Fitting an antibody to a bacterial DUF3892 domain-containing protein

The site on this bacterial DUF3892 domain-containing protein posed a mixed chemical problem. A polar loop carrying threonine and glutamate lay beside helix and strand surfaces bearing tyrosine, leucine and methionine, so an antibody Fv faced both hydrogen-bonding groups and greasy ones. All structures and outcomes here came from a structural model and are plausible but unverified predictions.

Target sequence: MKATKIKMKPGCGTSNNLLEIDSIYLTGCTEDGFYKKSSVHDYVKANPKSIQVNISPYPYLIDAISTNGEKYVKSSSNNTTNDNLLNLPRE

Starting design: VH: QVQLVQSGAEVKKPGASVKVSCKASGYTFTSYRINWMRQAPGQGLEWMGWIRPKYGSAKYADKFQGRVTFTLDTSISTAYMELSRLRSDDTAVYYCARSHSKDYSFPYWGQGTLVTVSS VL: DVVMTQSPLSLPVTLGQPASISCRSSQSVLSVGMYQLLHWYLQKPGQSPQLLIYKASSRASGVPDRFSGSGSGTDFTLKISRVEAEDVGVYYCMQAMFLPFTFGQGTKLEIK

In silico complex, binder last:
């Protein structure tokens, strides 16, 4: 599957914070569409290397948990503001 | 009571086409996808694709893309599957089935239509 | 395509004894919506397939409680607690997470 778009939380449209992603658009499954980041987290945790960000170099999504226990995903182990997931087209 | 009733058995020669019908009753025809499967003699099940009666849009398994066409007549709650350029390995029982909208399970199946392709 | 592998392919069982059928997928069939998109069908001799178990563990309407399903991700099991004569046929698992939908090879259950 590929992640092709993101939807940010209300009021966060210009944010570079991964925790402010609300939903991720996935393609390559029976039902393409937006999925909540917590659902994408659980999927990637169960299926490592199953979803690539659709921006070169096409990194895999990685499951992550914030210090407050919030489930999210990233495409870099470094938790950088330059994560390719944040560079996807935004709705 | 949900029912899917298919057209009768057919015998075809290689290179011909076949059109199998699937008449639905007992539910709102436009609310559910109709799926098509086939089963060669003594073999397992193979999914061929679906059609959404609400939108008239079809999805085909890549193996059948370009040879199969799904159509509808919503006035008589009927779905059709047409397979062209028939080969002997297309000999199978063809099934229609209604899928669940959320989990894509098939709780209702037609009785099957035997299509025999022989020279 | 997702490959569905069933074991055993032939299952002779004594009446009243338990039976167990394994289904393994080449990829996880857990949906992003958190459903196990894995379904079980029985095809009795000369009949169309009938839904037994959907979403890995839910019994379809009218299916006796001697049938149960379990598993997650890539490994799934169908169990019959006490086999009856009417349970004879071919059992198929099917995944619905990826297109095309794919079926296992089938497990033929017979009374010995």

We mark the antibody's heavy and light chains H: and L:, leave target residues unprefixed, and number each chain sequentially. At the start, CDR-L1 lay along the target's helix and strands, while CDR-L3, H:Trp50 and H:Tyr104 surrounded Thr30 in the loop. Each candidate was made from the best design so far, the working design.

1. We began with H:Tyr104→Arg, L:Met97→Leu and L:Phe101→Leu. All three old residues contacted Thr30; the tyrosine also hydrogen-bonded to Glu31, and the methionine touched Met1 and Tyr43. With these edits, predicted binding appeared greatly diminished. No reliable complex emerged, though losing two rings around Thr30 may have contributed.

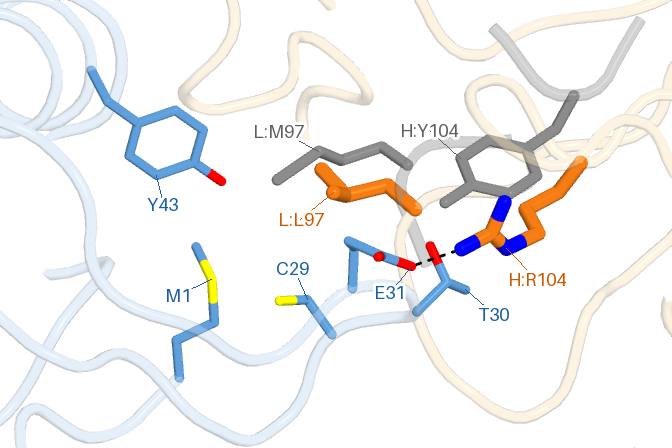
L:Met97→Leu and H:Tyr104→Arg near Met1, Thr30, Glu31 and Tyr43, with old side chains gray, new ones orange and target residues blue. The close-ups each come from a single predicted structure, whose polar contacts are dashed; the discussion ignores those that don't recur across predictions.

2. Next came L:Leu30→Trp, L:Val32→Tyr and L:Phe101→Thr. The leucine grazed Tyr43 and Ala46, the valine nestled among Leu26, Tyr35, Ser39, Val40 and Tyr43, and the phenylalanine met Thr30. The modelled variant looked like a much worse binder than the working design. Its placement was uncertain, so crowding by the larger rings was only a guess.

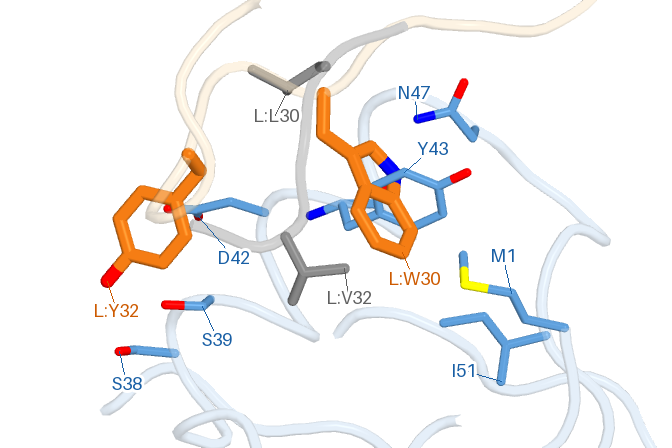
L:Val32→Tyr and L:Leu30→Trp, overlaid on the working design's pose, near Ser39, Asp42 and Tyr43.

3. L:Ser28→Phe and L:Met97→Leu replaced a serine hydrogen-bonded to Asn47 and the methionine contacting Met1, Thr30 and Tyr43. This candidate was a far weaker predicted hit. It had no dependable pose; phenylalanine lacks serine's hydroxyl, but either edit could have been responsible.

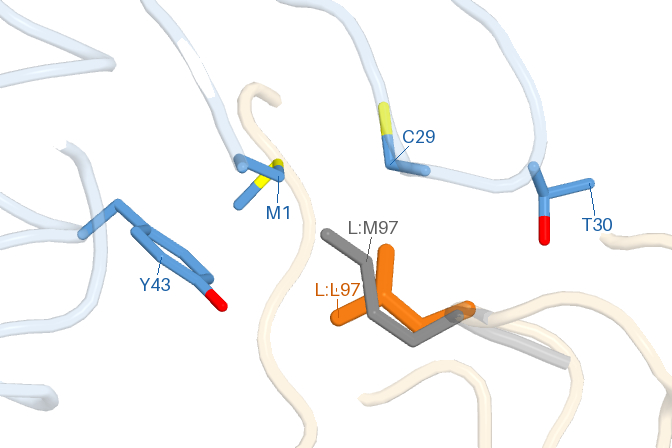
L:Met97→Leu, overlaid on the working design's pose, near Met1, Thr30 and Tyr43.

4. L:Ser28→Lys and L:Phe101→Leu changed partners of Asn47 and Thr30, respectively. With both in place, the binder was predicted to underperform the working design badly. The model could not place it securely. Perhaps lysine was too long for serine's hydrogen bond, or leucine covered Thr30 poorly.

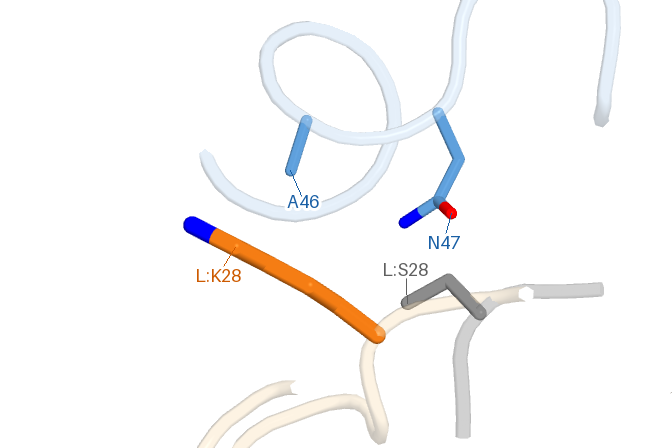
L:Ser28→Lys beside Ala46 and Asn47.

5. L:Ser28→His and L:Phe101→Gln revisited those partners of Asn47 and Thr30. After these edits, computed affinity was much lower, and the geometry was again unresolved. Both newcomers can hydrogen-bond, which suggested that polarity alone was insufficient at this pair of positions.

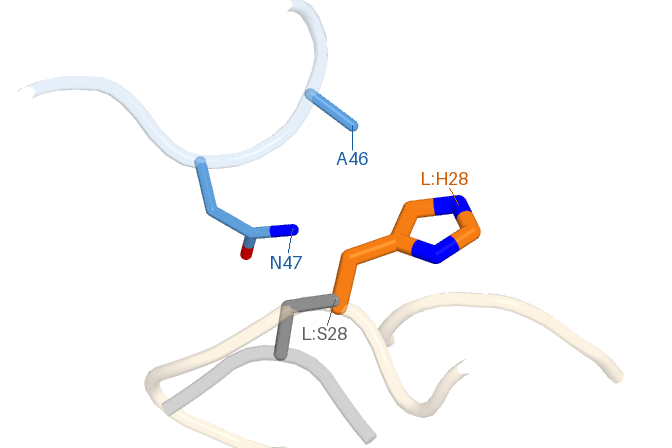
L:Ser28→His beside Ala46 and Asn47.

6. L:Met34→Leu and L:Phe98→Leu altered a methionine resting on Asp42 and a phenylalanine whose backbone hydrogen-bonded to Thr30. In predicted binding, this was a large step backward. No trustworthy structure showed why, and the starting sequence remained the working design.

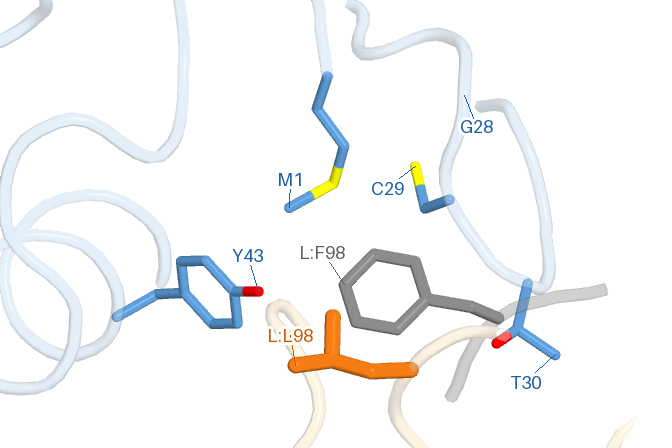
L:Phe98→Leu near Met1, Gly28, Cys29 and Thr30.

7. L:Met34→Leu was then tried alone at the Asp42 contact. In its presence, predicted binding appeared essentially unaffected, and the edit was not kept. Leucine still lay against Asp42. This implicated L:Phe98→Leu, alone or in combination, in the previous loss; perhaps the ring supported the shape of CDR-L3.

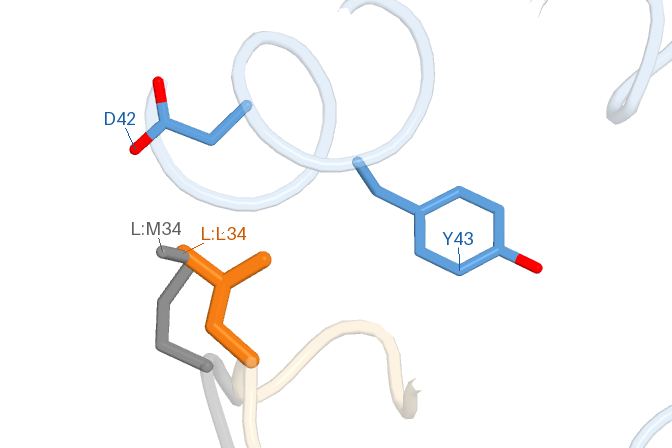
L:Met34→Leu beside Asp42 and Tyr43.

8. L:Tyr35→Leu changed a CDR-L1 residue with no persistent target contact. The modelled variant looked like a better binder and became the working design. Leucine made no steady contact either, but L:Val32 traded Val40 for Met1, L:Met34 left Asp42, and L:Met97 left Tyr43. The loop may have resettled, though these contacts did not explain the gain.

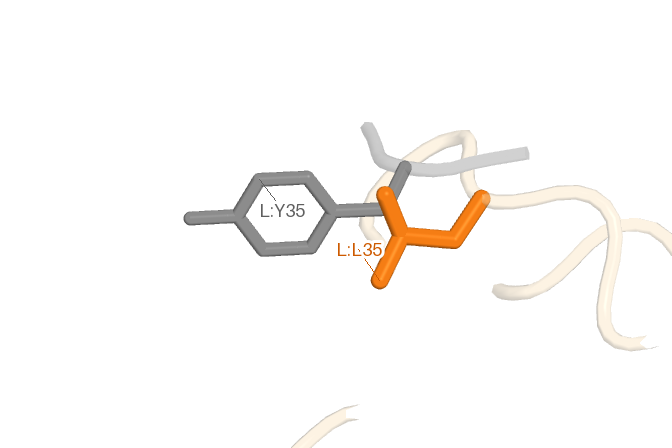
L:Tyr35→Leu, with no target residue close enough to draw.

9. L:Leu30→Met, L:Val32→Pro and L:Met97→Gln came together. The leucine skimmed Tyr43, Ala46 and Asn47; the valine touched Met1, Leu26, Tyr35, Ser39 and Tyr43; the methionine met Met1 and hydrogen-bonded to Thr30 through its backbone. This candidate was a far stronger predicted hit, and all three edits were kept. L:Met30 now packed against Tyr43 and Ala46, with a backbone hydrogen bond to Tyr43. L:Pro32 retained valine's partners except Ser39, L:Gln97 lost Met1 but held Thr30, and L:Met34 reached Asp42 and Tyr43. Flexible methionine may have fitted the helix while proline stiffened the loop, but no edit could be credited alone.

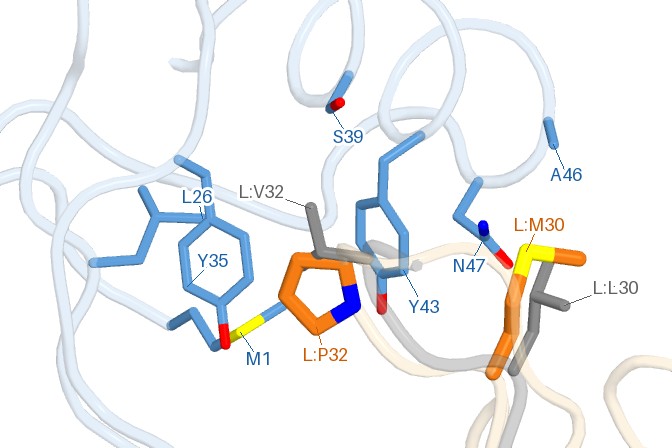
L:Val32→Pro and L:Leu30→Met near Met1, Leu26, Tyr35, Tyr43 and Ala46.

10. H:Tyr104→Arg, now alone, replaced the CDR-H3 ring that covered Thr30 and hydrogen-bonded to Glu31. With arginine in place, the binder was predicted to fall far short of the working design. No convincing pose was found. Apparently a positive charge near Glu31 could not substitute for the ring's fit.

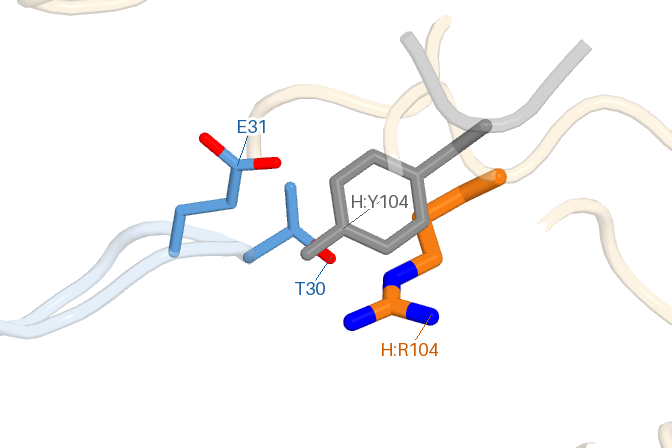
H:Tyr104→Arg beside Thr30 and Glu31.

11. L:Met30→Ile and L:Pro32→Phe changed the methionine on Tyr43 and Ala46 and the proline on Met1, Leu26, Tyr35 and Tyr43. Afterward, computed affinity was much lower. Phenylalanine kept proline's partners, but isoleucine retained only the backbone bond to Tyr43. L:Met34 lost Tyr43, and L:Phe98 exchanged its Thr30 bond for contact with Met1. New salt bridges, H:Arg33 to Glu31 and H:Lys59 to Asp32, seemingly could not offset the poorer fit.

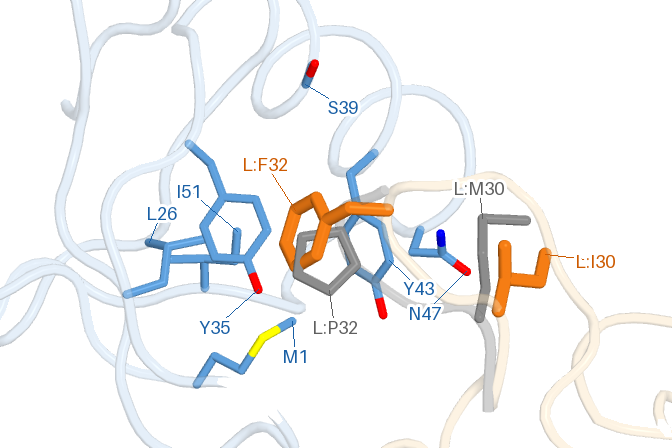
L:Pro32→Phe and L:Met30→Ile near Met1, Leu26, Tyr35 and Tyr43.

12. H:Tyr104→His swapped the ring contacting Thr30 and Glu31. In predicted binding, this was neither a gain nor a loss, and tyrosine stayed. Histidine packed against both residues and hydrogen-bonded to Glu31, which also gained a salt bridge with H:Arg33. A ring able to donate a hydrogen bond seemed sufficient.

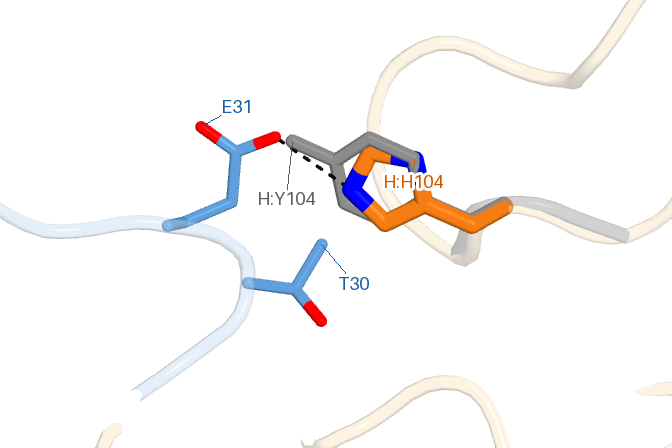
H:Tyr104→His beside Thr30 and Glu31.

13. H:Tyr104→Glu put an acid at the same Thr30 and Glu31 contact. In its presence, predicted binding appeared sharply diminished. Glutamate touched Thr30 but made no bond to Glu31, and both L:Phe98 and L:Leu99 lost their hold on Thr30. Repulsion between the carboxylates probably disturbed the neighborhood.

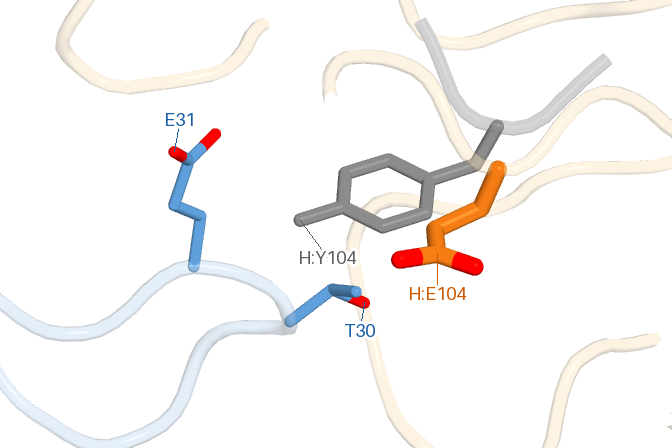
H:Tyr104→Glu beside Thr30 and Glu31.

14. H:Ser101→Tyr, L:Pro32→Met and L:Met34→Ser followed. The serine had no lasting contact, the proline sat on the hydrophobic patch around Leu26, and the methionine touched Asp42 and Tyr43. The modelled variant looked like a worse binder. Neither H:Tyr101 nor L:Ser34 engaged the target steadily. L:Met32 gained Ser39 and Val40 but lost Met1, and L:Met30 left Ala46, possibly reflecting a shifted CDR-L1.

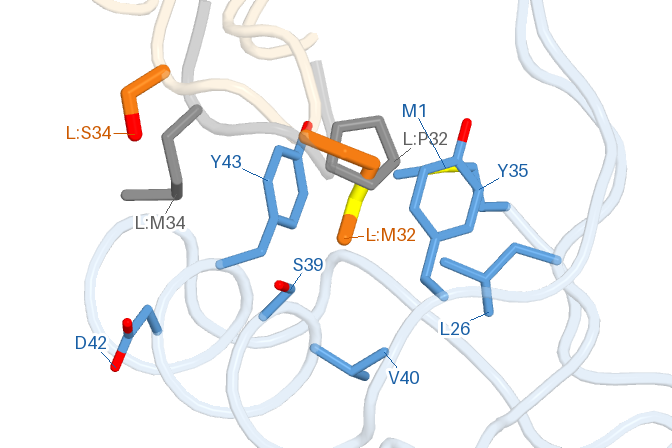
L:Pro32→Met and L:Met34→Ser near Leu26, Tyr35, Ser39, Val40, Asp42 and Tyr43.

15. L:Ser28→Pro and L:Ala96→Trp changed the serine bonded to Asn47 and an alanine whose backbone bonded to Thr30. This candidate was a far weaker predicted hit. Proline touched Asn47 without hydrogen bonding. Tryptophan kept the backbone bond, but H:Trp50 lost Thr30 and L:Met34 lost Tyr43. The missing hydroxyl, the added bulk or both may have mattered.

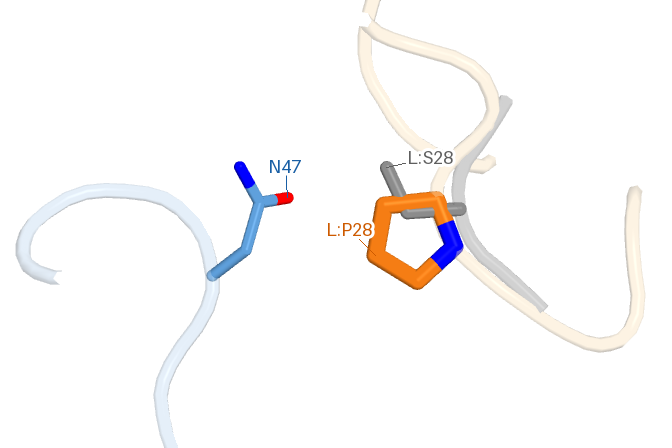
L:Ser28→Pro beside Asn47.

16. L:Ala96→Ser made a smaller change at that backbone contact with Thr30. With serine in place, the binder was expected to roughly match the working design, which kept its alanine. The bond persisted, suggesting that either small side chain suited this position.

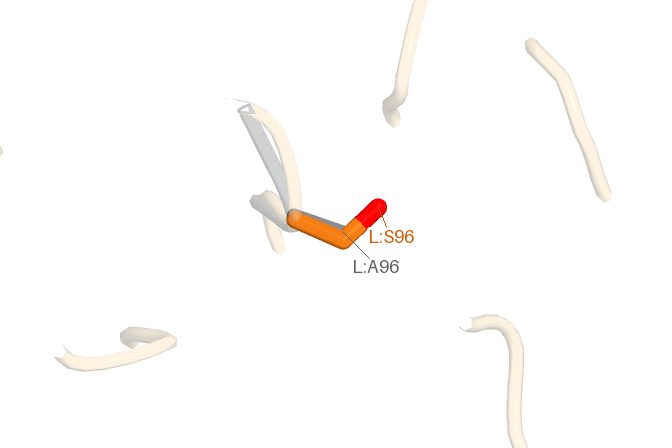
L:Ala96→Ser, with no target residue close enough to draw.

17. L:Ser28→Thr and L:Pro32→Thr altered the partner of Asn47 and the proline on the hydrophobic patch. After these edits, computed affinity was much lower. The complex was too uncertain to interpret, although branching near Asn47 or a looser loop could have contributed.

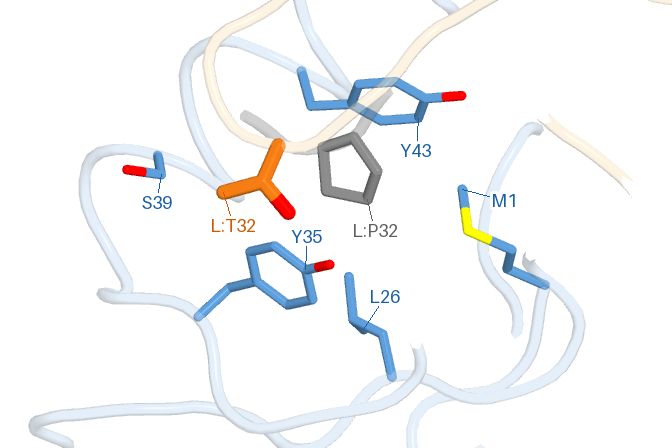
L:Pro32→Thr, overlaid on the working design's pose, near Met1, Leu26, Tyr35 and Tyr43.

18. L:Gly33→Ile and L:Met34→Gly changed a glycine that brushed the target's Tyr35 and the methionine on Asp42 and Tyr43. In predicted binding, the pair was an improvement, and both were kept. Isoleucine packed against Tyr35, while the new glycine made no steady contact. Hydrophobic bulk may have served better beside an aromatic ring than beside an acid, with glycine letting the loop adjust, but the edits were not separated.

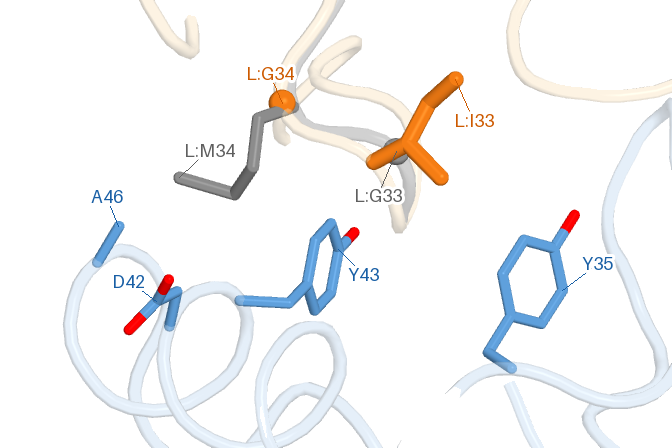
L:Met34→Gly and L:Gly33→Ile near Tyr35, Asp42, Tyr43 and Ala46.

Candidate 18 was the best overall, predicted to bind far better than the start. It carried L:Leu30→Met, L:Val32→Pro, L:Gly33→Ile, L:Met34→Gly, L:Tyr35→Leu and L:Met97→Gln, with the heavy chain unchanged.

Final design: VH: QVQLVQSGAEVKKPGASVKVSCKASGYTFTSYRINWMRQAPGQGLEWMGWIRPKYGSAKYADKFQGRVTFTLDTSISTAYMELSRLRSDDTAVYYCARSHSKDYSFPYWGQGTLVTVSS VL: DVVMTQSPLSLPVTLGQPASISCRSSQSVMSPIGLQLLHWYLQKPGQSPQLLIYKASSRASGVPDRFSGSGSGTDFTLKISRVEAEDVGVYYCMQAQFLPFTFGQGTKLEIK

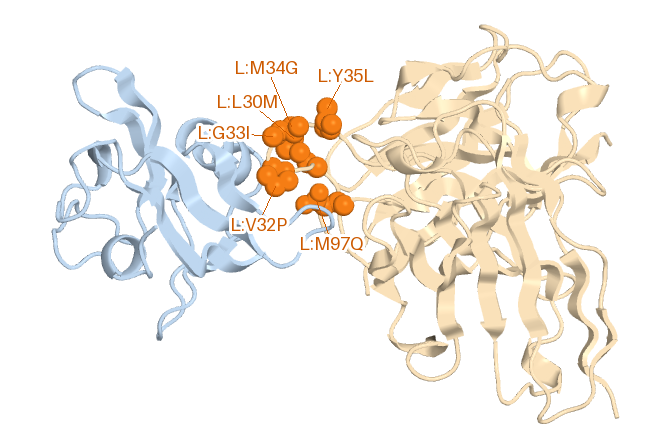
The final complex, with the target pale blue, the binder pale orange and side chains that differ from the start as orange spheres.

So what did this target want? At its polar loop, the predictions favored enclosing Thr30 with H:Trp50, H:Tyr104, L:Leu99 and L:Phe101, while the backbone of L:Ala96, L:Gln97 and L:Phe98 supplied hydrogen bonds. They favored a ring that could bond to Glu31 at H:104, either tyrosine or histidine, and a small residue at L:96.

Along the helix and strands, they favored a fitted, hydrophobic CDR-L1: L:Met30 on Tyr43 and Ala46, L:Pro32 on Met1, Leu26 and Tyr35, and L:Ile33 on Tyr35, followed by glycine and leucine. L:Ser28 added a hydrogen bond to Asn47.

The predictions argued most directly against arginine or glutamate at H:104. They also disfavored every candidate that replaced L:Ser28, L:Pro32, L:Phe98 or L:Phe101, although those edits always came with others, so their individual costs remained uncertain.